Target, an Hpt domain-containing protein from Aquamicrobium: MNKGRHMASSGHAMESCGKVPASPVDLVHLERQTMGDRQLQSEVLNLLAEQARSTSLRVGSASPEERAAMAHGLKGAARGVGAFALADCADALEREPEVEQHRKRLEQAVAEFLNFLLRWEQQP

Starting minibinder, 66 residues: SDEEFRLIFPALAQGRKQLKIAAATGDKERARRRINAIFDDVFKKISPDTEEFARLAQDRLLRRLD

The site is mostly helical. Target L40, V44, L47 and L48 form a hydrophobic patch beside the small residues G76, A77 and G80, with polar side chains such as Q33, Q39, E43, E50 and H72 around them. The binder meets this surface with helices 1 and 3.

All structures and effects here come from computation, not from an assay. Each variant is compared with the template, the best design up to that point.

Q: What do D2R and R6L, early in helix 1, do?

A: They are predicted to destabilize the complex. Binder D2 grazes target Q33, R79 and G80, whereas the arginine grazes R32 and Q33. Position 6 skims target Q33 either way. A positive charge near target arginines may be unwelcome, but such faint contacts explain little.

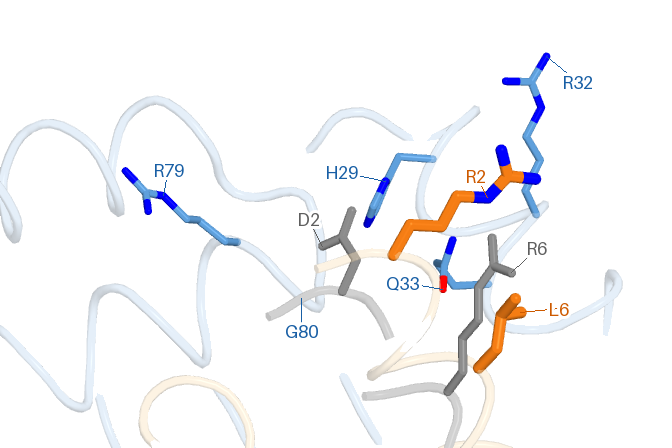
D2R and R6L with target H29, R32, Q33, R79 and G80, showing old side chains in gray, new ones in orange and target residues in blue. In every panel, a dashed line is a polar contact in that particular model; the text goes by what most predictions agree on, which may be fewer bonds.

Q: How about A57L and R64K in helix 3?

A: Strong destabilization is predicted. In the template, binder A57 rests against target L47 and R64 forms a salt bridge with target E43. The variant cannot be placed reliably, so crowding by leucine and a shorter reach for lysine are only possibilities.

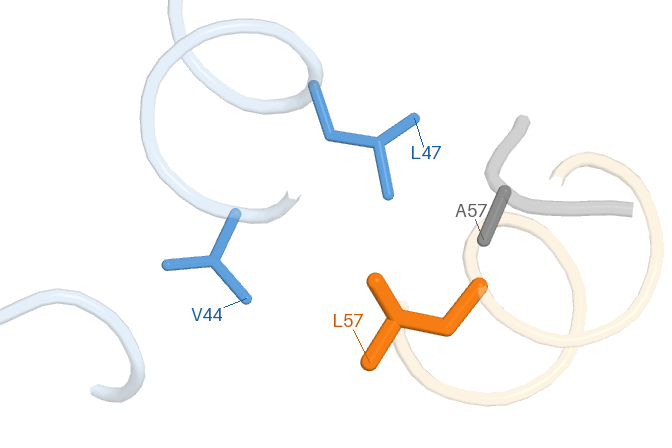
A57L with target V44 and L47.

Q: What happens with F9V and L56V, one in each interface helix?

A: The complex is predicted to be less stable. Binder F9 lies against target Q33 and V44, and L56 against target Q51, while both valines make only glancing contact, probably because they are too short. Binder F5 also shifts from target G76 and A77 to V44.

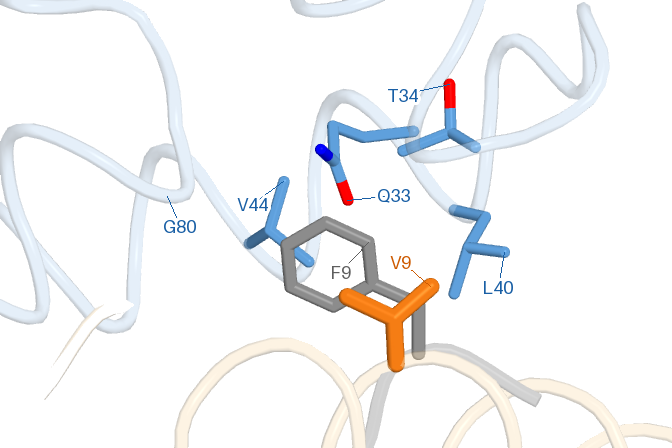
F9V with target Q33, T34, L40, V44 and G80.

Q: And F5M in helix 1 with D49H in helix 3?

A: This pair is predicted to stabilize the complex, and the variant becomes the template. Binder M5 keeps target A77 and G80 but leaves G76. H49 still touches target H72, without the aspartate's hydrogen bond. Flexible methionine may fit this shallow surface more easily, though neither mutation can take the credit alone.

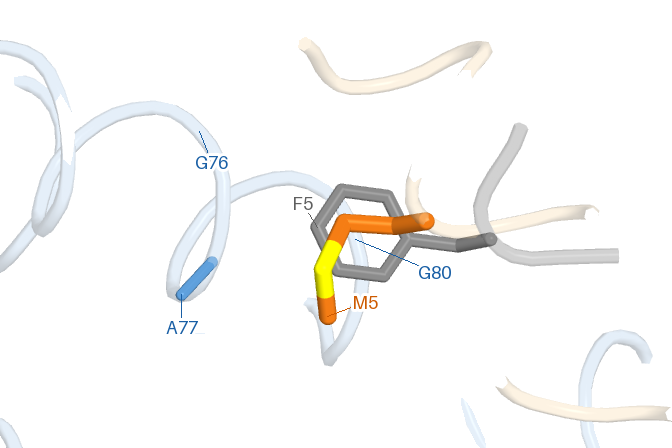
F5M with target G76, A77 and G80.

Q: What if H49G removes that new side chain?

A: The prediction is a more stable complex, so G49 joins the template. Histidine leans on target H72, while glycine only brushes H72 and G73. Less contact does not itself explain a gain, but a side chain here may get in the way.

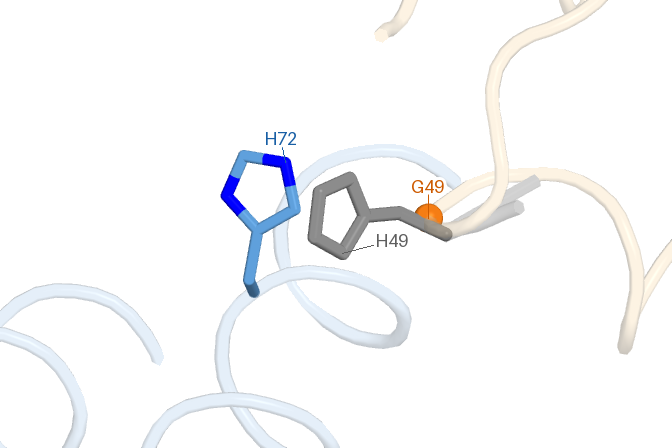
H49G with target H72.

Q: How does F53L in helix 3 fare?

A: It is predicted to destabilize the complex severely. Binder F53 spans target L47, L48 and A77, and leucine loses L48. Being hydrophobic is apparently not enough without the ring's size and shape.

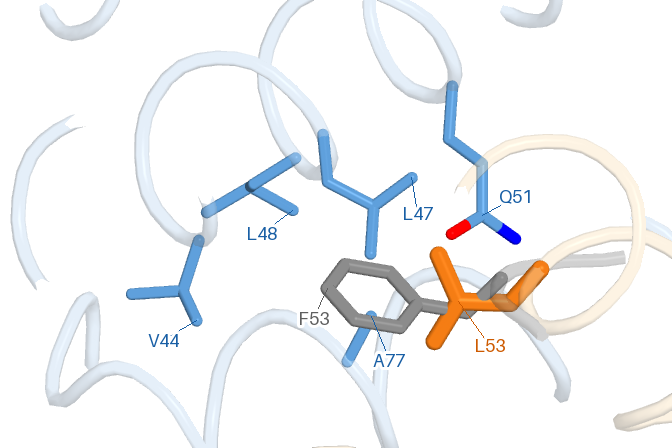
F53L with target V44, L47, L48, Q51 and A77.

Q: What does L12E do in helix 1?

A: Predicted stability falls. Binder L12 touches target L40, E43 and L47. Glutamate gives up L47 and brings its negative charge close to E43, which likely repels it.

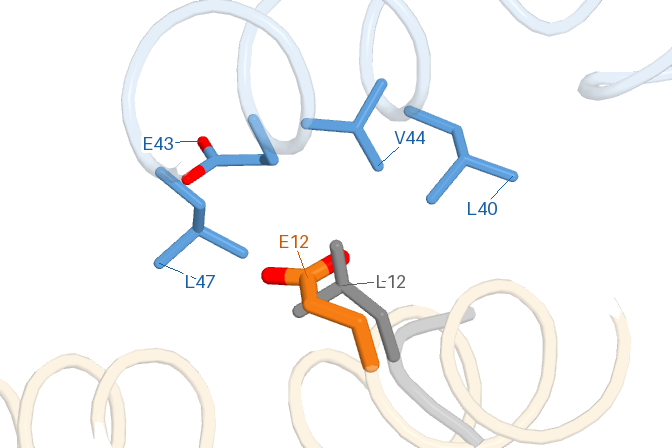
L12E with target L40, E43, V44 and L47.

Q: What about two glutamines, R6Q and E52Q?

A: Predicted stability is about the same, and the template stays. Binder position 6 still skims target Q33. In helix 3, Q52 remains against target Q51 but loses the salt bridge to target R58, suggesting that this bridge is dispensable.

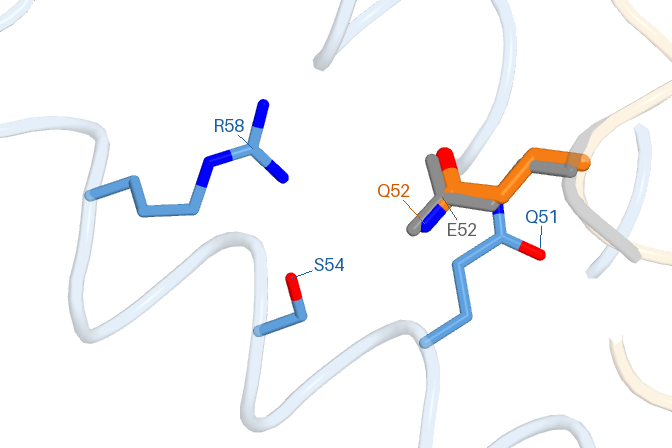
E52Q with target Q51, S54 and R58.

Q: What comes of K17R and A24E in helix 1?

A: The pair is predicted to be neutral and is not kept. Neither position makes lasting contact with the target, before or after.

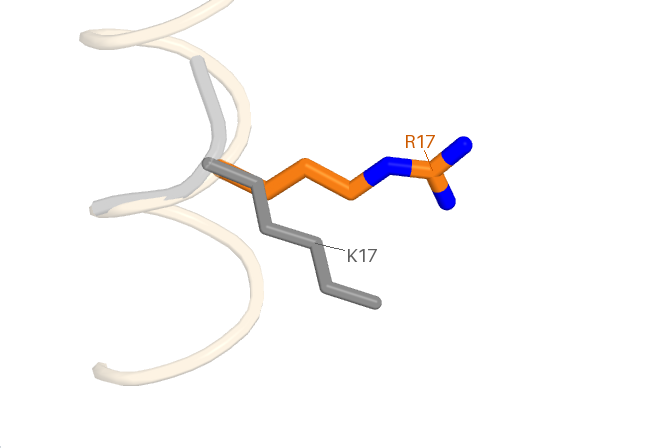
K17R, with no target residue near enough to draw.

Q: And D2L with Q58R?

A: Little change is predicted, so the template stands. Binder D2 sits against target R79, whereas leucine only grazes H29, R79 and G80. Binder position 58, in helix 3, stays out of the interface. The aspartate does not appear essential.

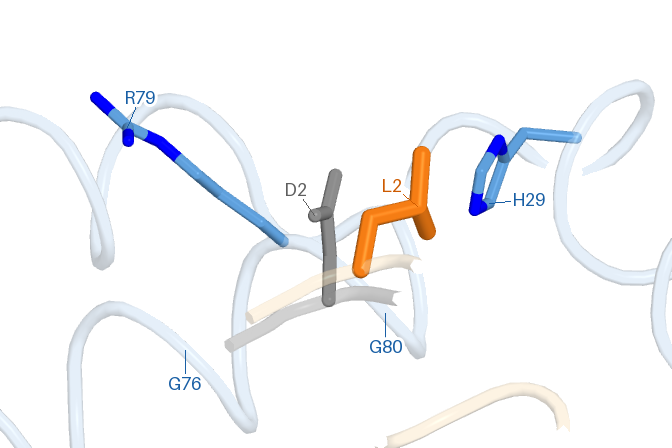
D2L with target H29, G76, R79 and G80.

Q: What is the effect of F9K with F53M?

A: They are predicted to destabilize the complex greatly, and no dependable binding arrangement emerges. In the template, binder F9 covers target Q33, V44, G80 and V81, and F53 covers L47, L48 and A77. Removing both rings while putting a charge on a mostly nonpolar surface is a plausible cause.

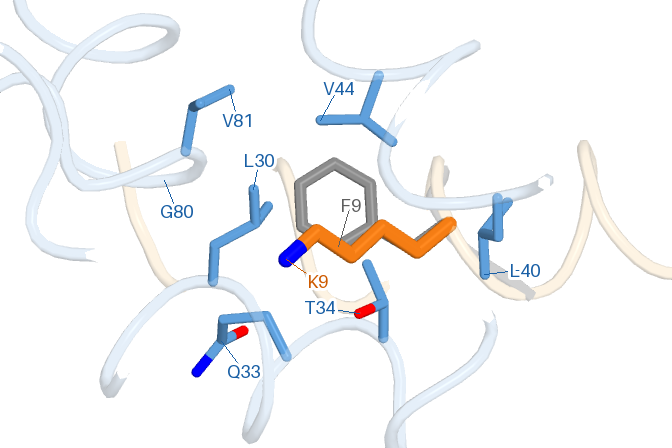
F9K, overlaid on the template's pose, with target L30, Q33, T34, L40, V44, G80 and V81.

Q: How do F9Q and L12Y, a helical turn apart, fare?

A: A much less stable complex is predicted, with the binder's placement uncertain. Glutamine may be too polar to replace the ring over target V44 and V81, and tyrosine too bulky beside target L40, E43 and L47. Their effects cannot be separated.

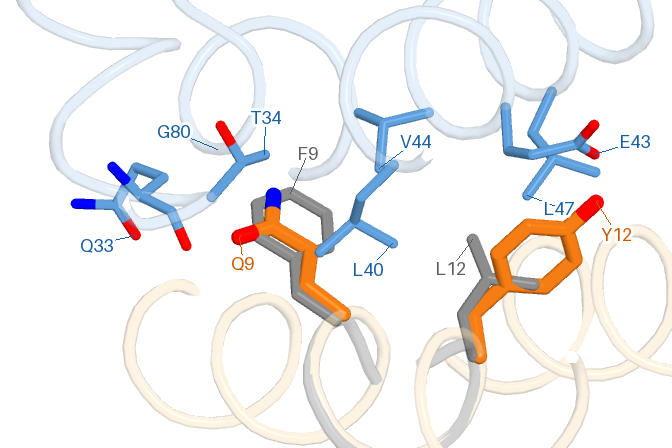
F9Q and L12Y, overlaid on the template's pose, with target Q33, T34, L40, E43, V44, L47 and G80.

Q: What about R16S, further along helix 1?

A: This mutation is predicted to destabilize the complex. Binder R16 lies along target Q39 and hydrogen bonds to it. Serine, presumably too short, holds no contact.

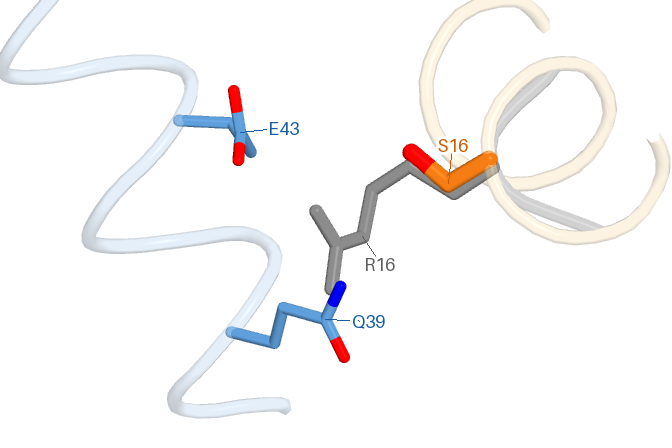
R16S with target Q39 and E43.

Q: What do P10K and L12V do in helix 1?

A: Together they are predicted to stabilize the complex, and both enter the template. Binder V12 keeps target L40 and E43 but releases L47, while position 10 stays off the target. Binder R6 settles against target Q33, and D2 leaves target R79. The contacts offer no clear explanation. Replacing proline may steady the helix, but neither mutation is tested alone.

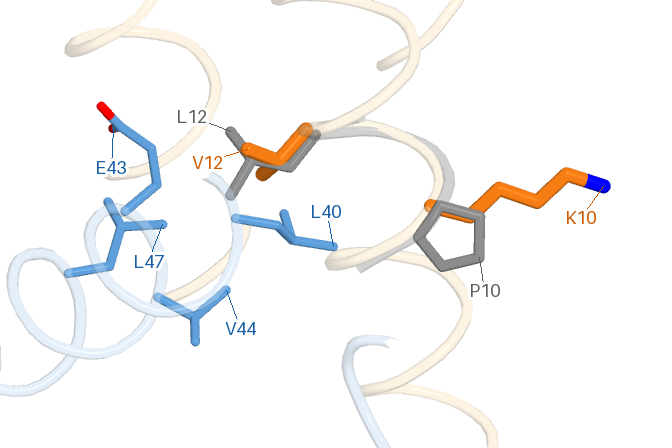
L12V and P10K with target L40, E43, V44 and L47.

Q: And the neighboring pair R16L and K17R?

A: Predicted stability holds level, and neither is kept. Binder R16 loses its salt bridge to target D37 and its hydrogen bond to Q39, but leucine nestles against Q39 and L40. Binder K20 gains a hydrogen bond to target Q39, and position 17 remains uninvolved. The new contacts may offset the lost ones.

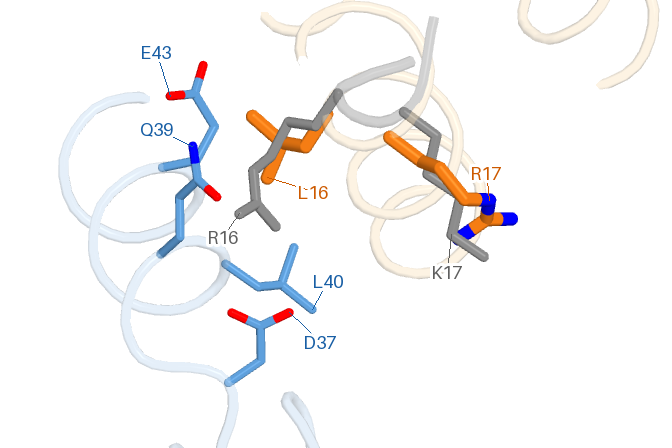
R16L and K17R with target D37, Q39, L40 and E43.

Q: What happens with G49E and F53Q in helix 3?

A: A large loss of stability is predicted. Binder Q53 keeps target A77 and hydrogen bonds to the G73 backbone, but abandons L47 and L48. E49 finds no regular partner, and binder M5 and E52 lose contacts too. The hydrogen bond seems a poor trade for hydrophobic packing, although G49E may contribute.

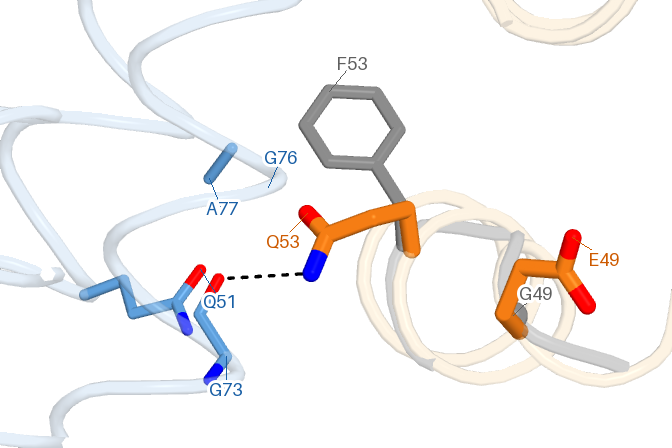
F53Q and G49E, with the template overlaid on the new pose, beside target Q51, G73, G76 and A77.

Q: How does F53Y compare?

A: It is predicted to leave stability roughly unchanged, so F53 stays. Tyrosine preserves the contacts with target L47, L48 and A77 and adds a hydrogen bond to the V44 backbone. The shared aromatic ring appears to be what counts.

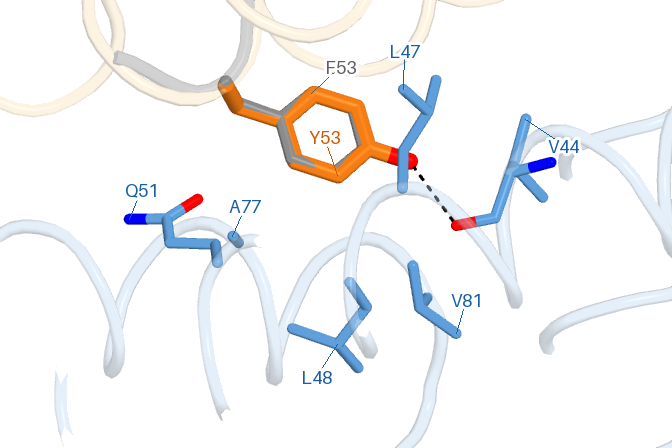
F53Y with target V44, L47, L48, Q51, A77 and V81.

Q: What about M5W, with D66E at the binder's C-terminus?

A: The pair is predicted to destabilize the complex. Tryptophan retains target A77 and G80 and adds G76, including a hydrogen bond to its backbone, while binder position 66 stays out of contact. The added contacts do not explain the loss, though the large ring may sit awkwardly.

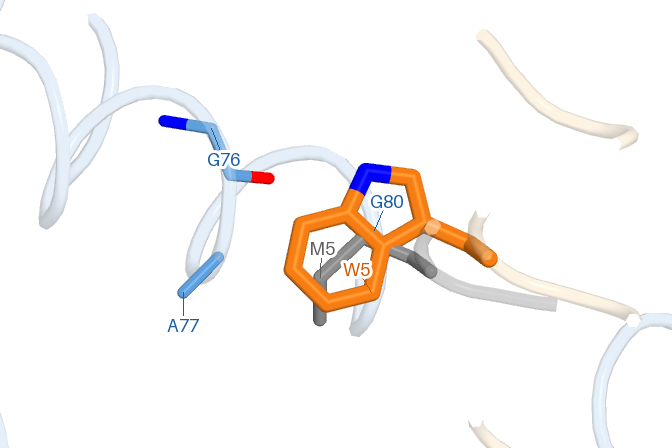
M5W with target G76, A77 and G80.

Q: What does L56V do by itself?

A: Predicted stability drops sharply. Binder L56 reaches target E50 and Q51, but valine reaches only E50, and a new hydrogen bond from binder R6 to target Q33 does not compensate. Valine's shorter reach and lower helix propensity may both matter here.

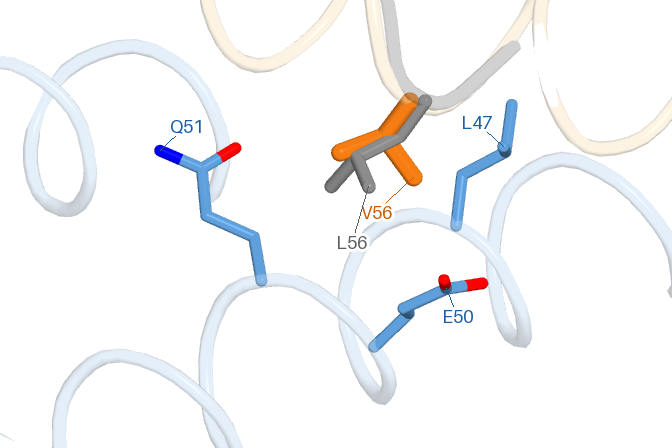
L56V with target L47, E50 and Q51.

The best design carries F5M, P10K, L12V and D49G, and is predicted to form a far more stable complex than the start, with a confidently modelled interface.

Its sequence: SDEEMRLIFKAVAQGRKQLKIAAATGDKERARRRINAIFDDVFKKISPGTEEFARLAQDRLLRRLD

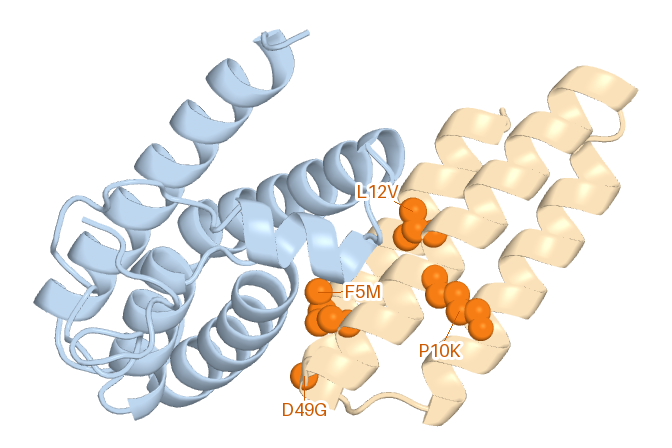
The whole final complex, with the target in pale blue, the binder in pale orange and side chains that differ from the start as orange spheres.

Against this target, the predictions favor a hydrophobic center. Binder position 53 needs an aromatic ring, F or Y, over target L47, L48 and A77, and position 56 prefers leucine beside target E50 and Q51. Phenylalanine at 9, over target V44 and V81, also looks important, although it is only ever changed alongside another position.

Around that center, they favor methionine at binder position 5, a modest hydrophobic residue at 12, glycine at 49, and arginine or leucine at 16 to reach target Q39. Lysine in place of proline at 10 is favored together with V12. The best design also keeps a small A57 against target L47, and sets binder R60, R63 and R64 opposite the target's acidic E43 and E50.

The predictions argue against a negative charge at binder position 12, serine at 16, valine at 56 and loss of the ring at 53. With less certainty, since the mutations come in pairs, they also disfavor small or polar residues at 9 and extra bulk at 5, 12 or 57.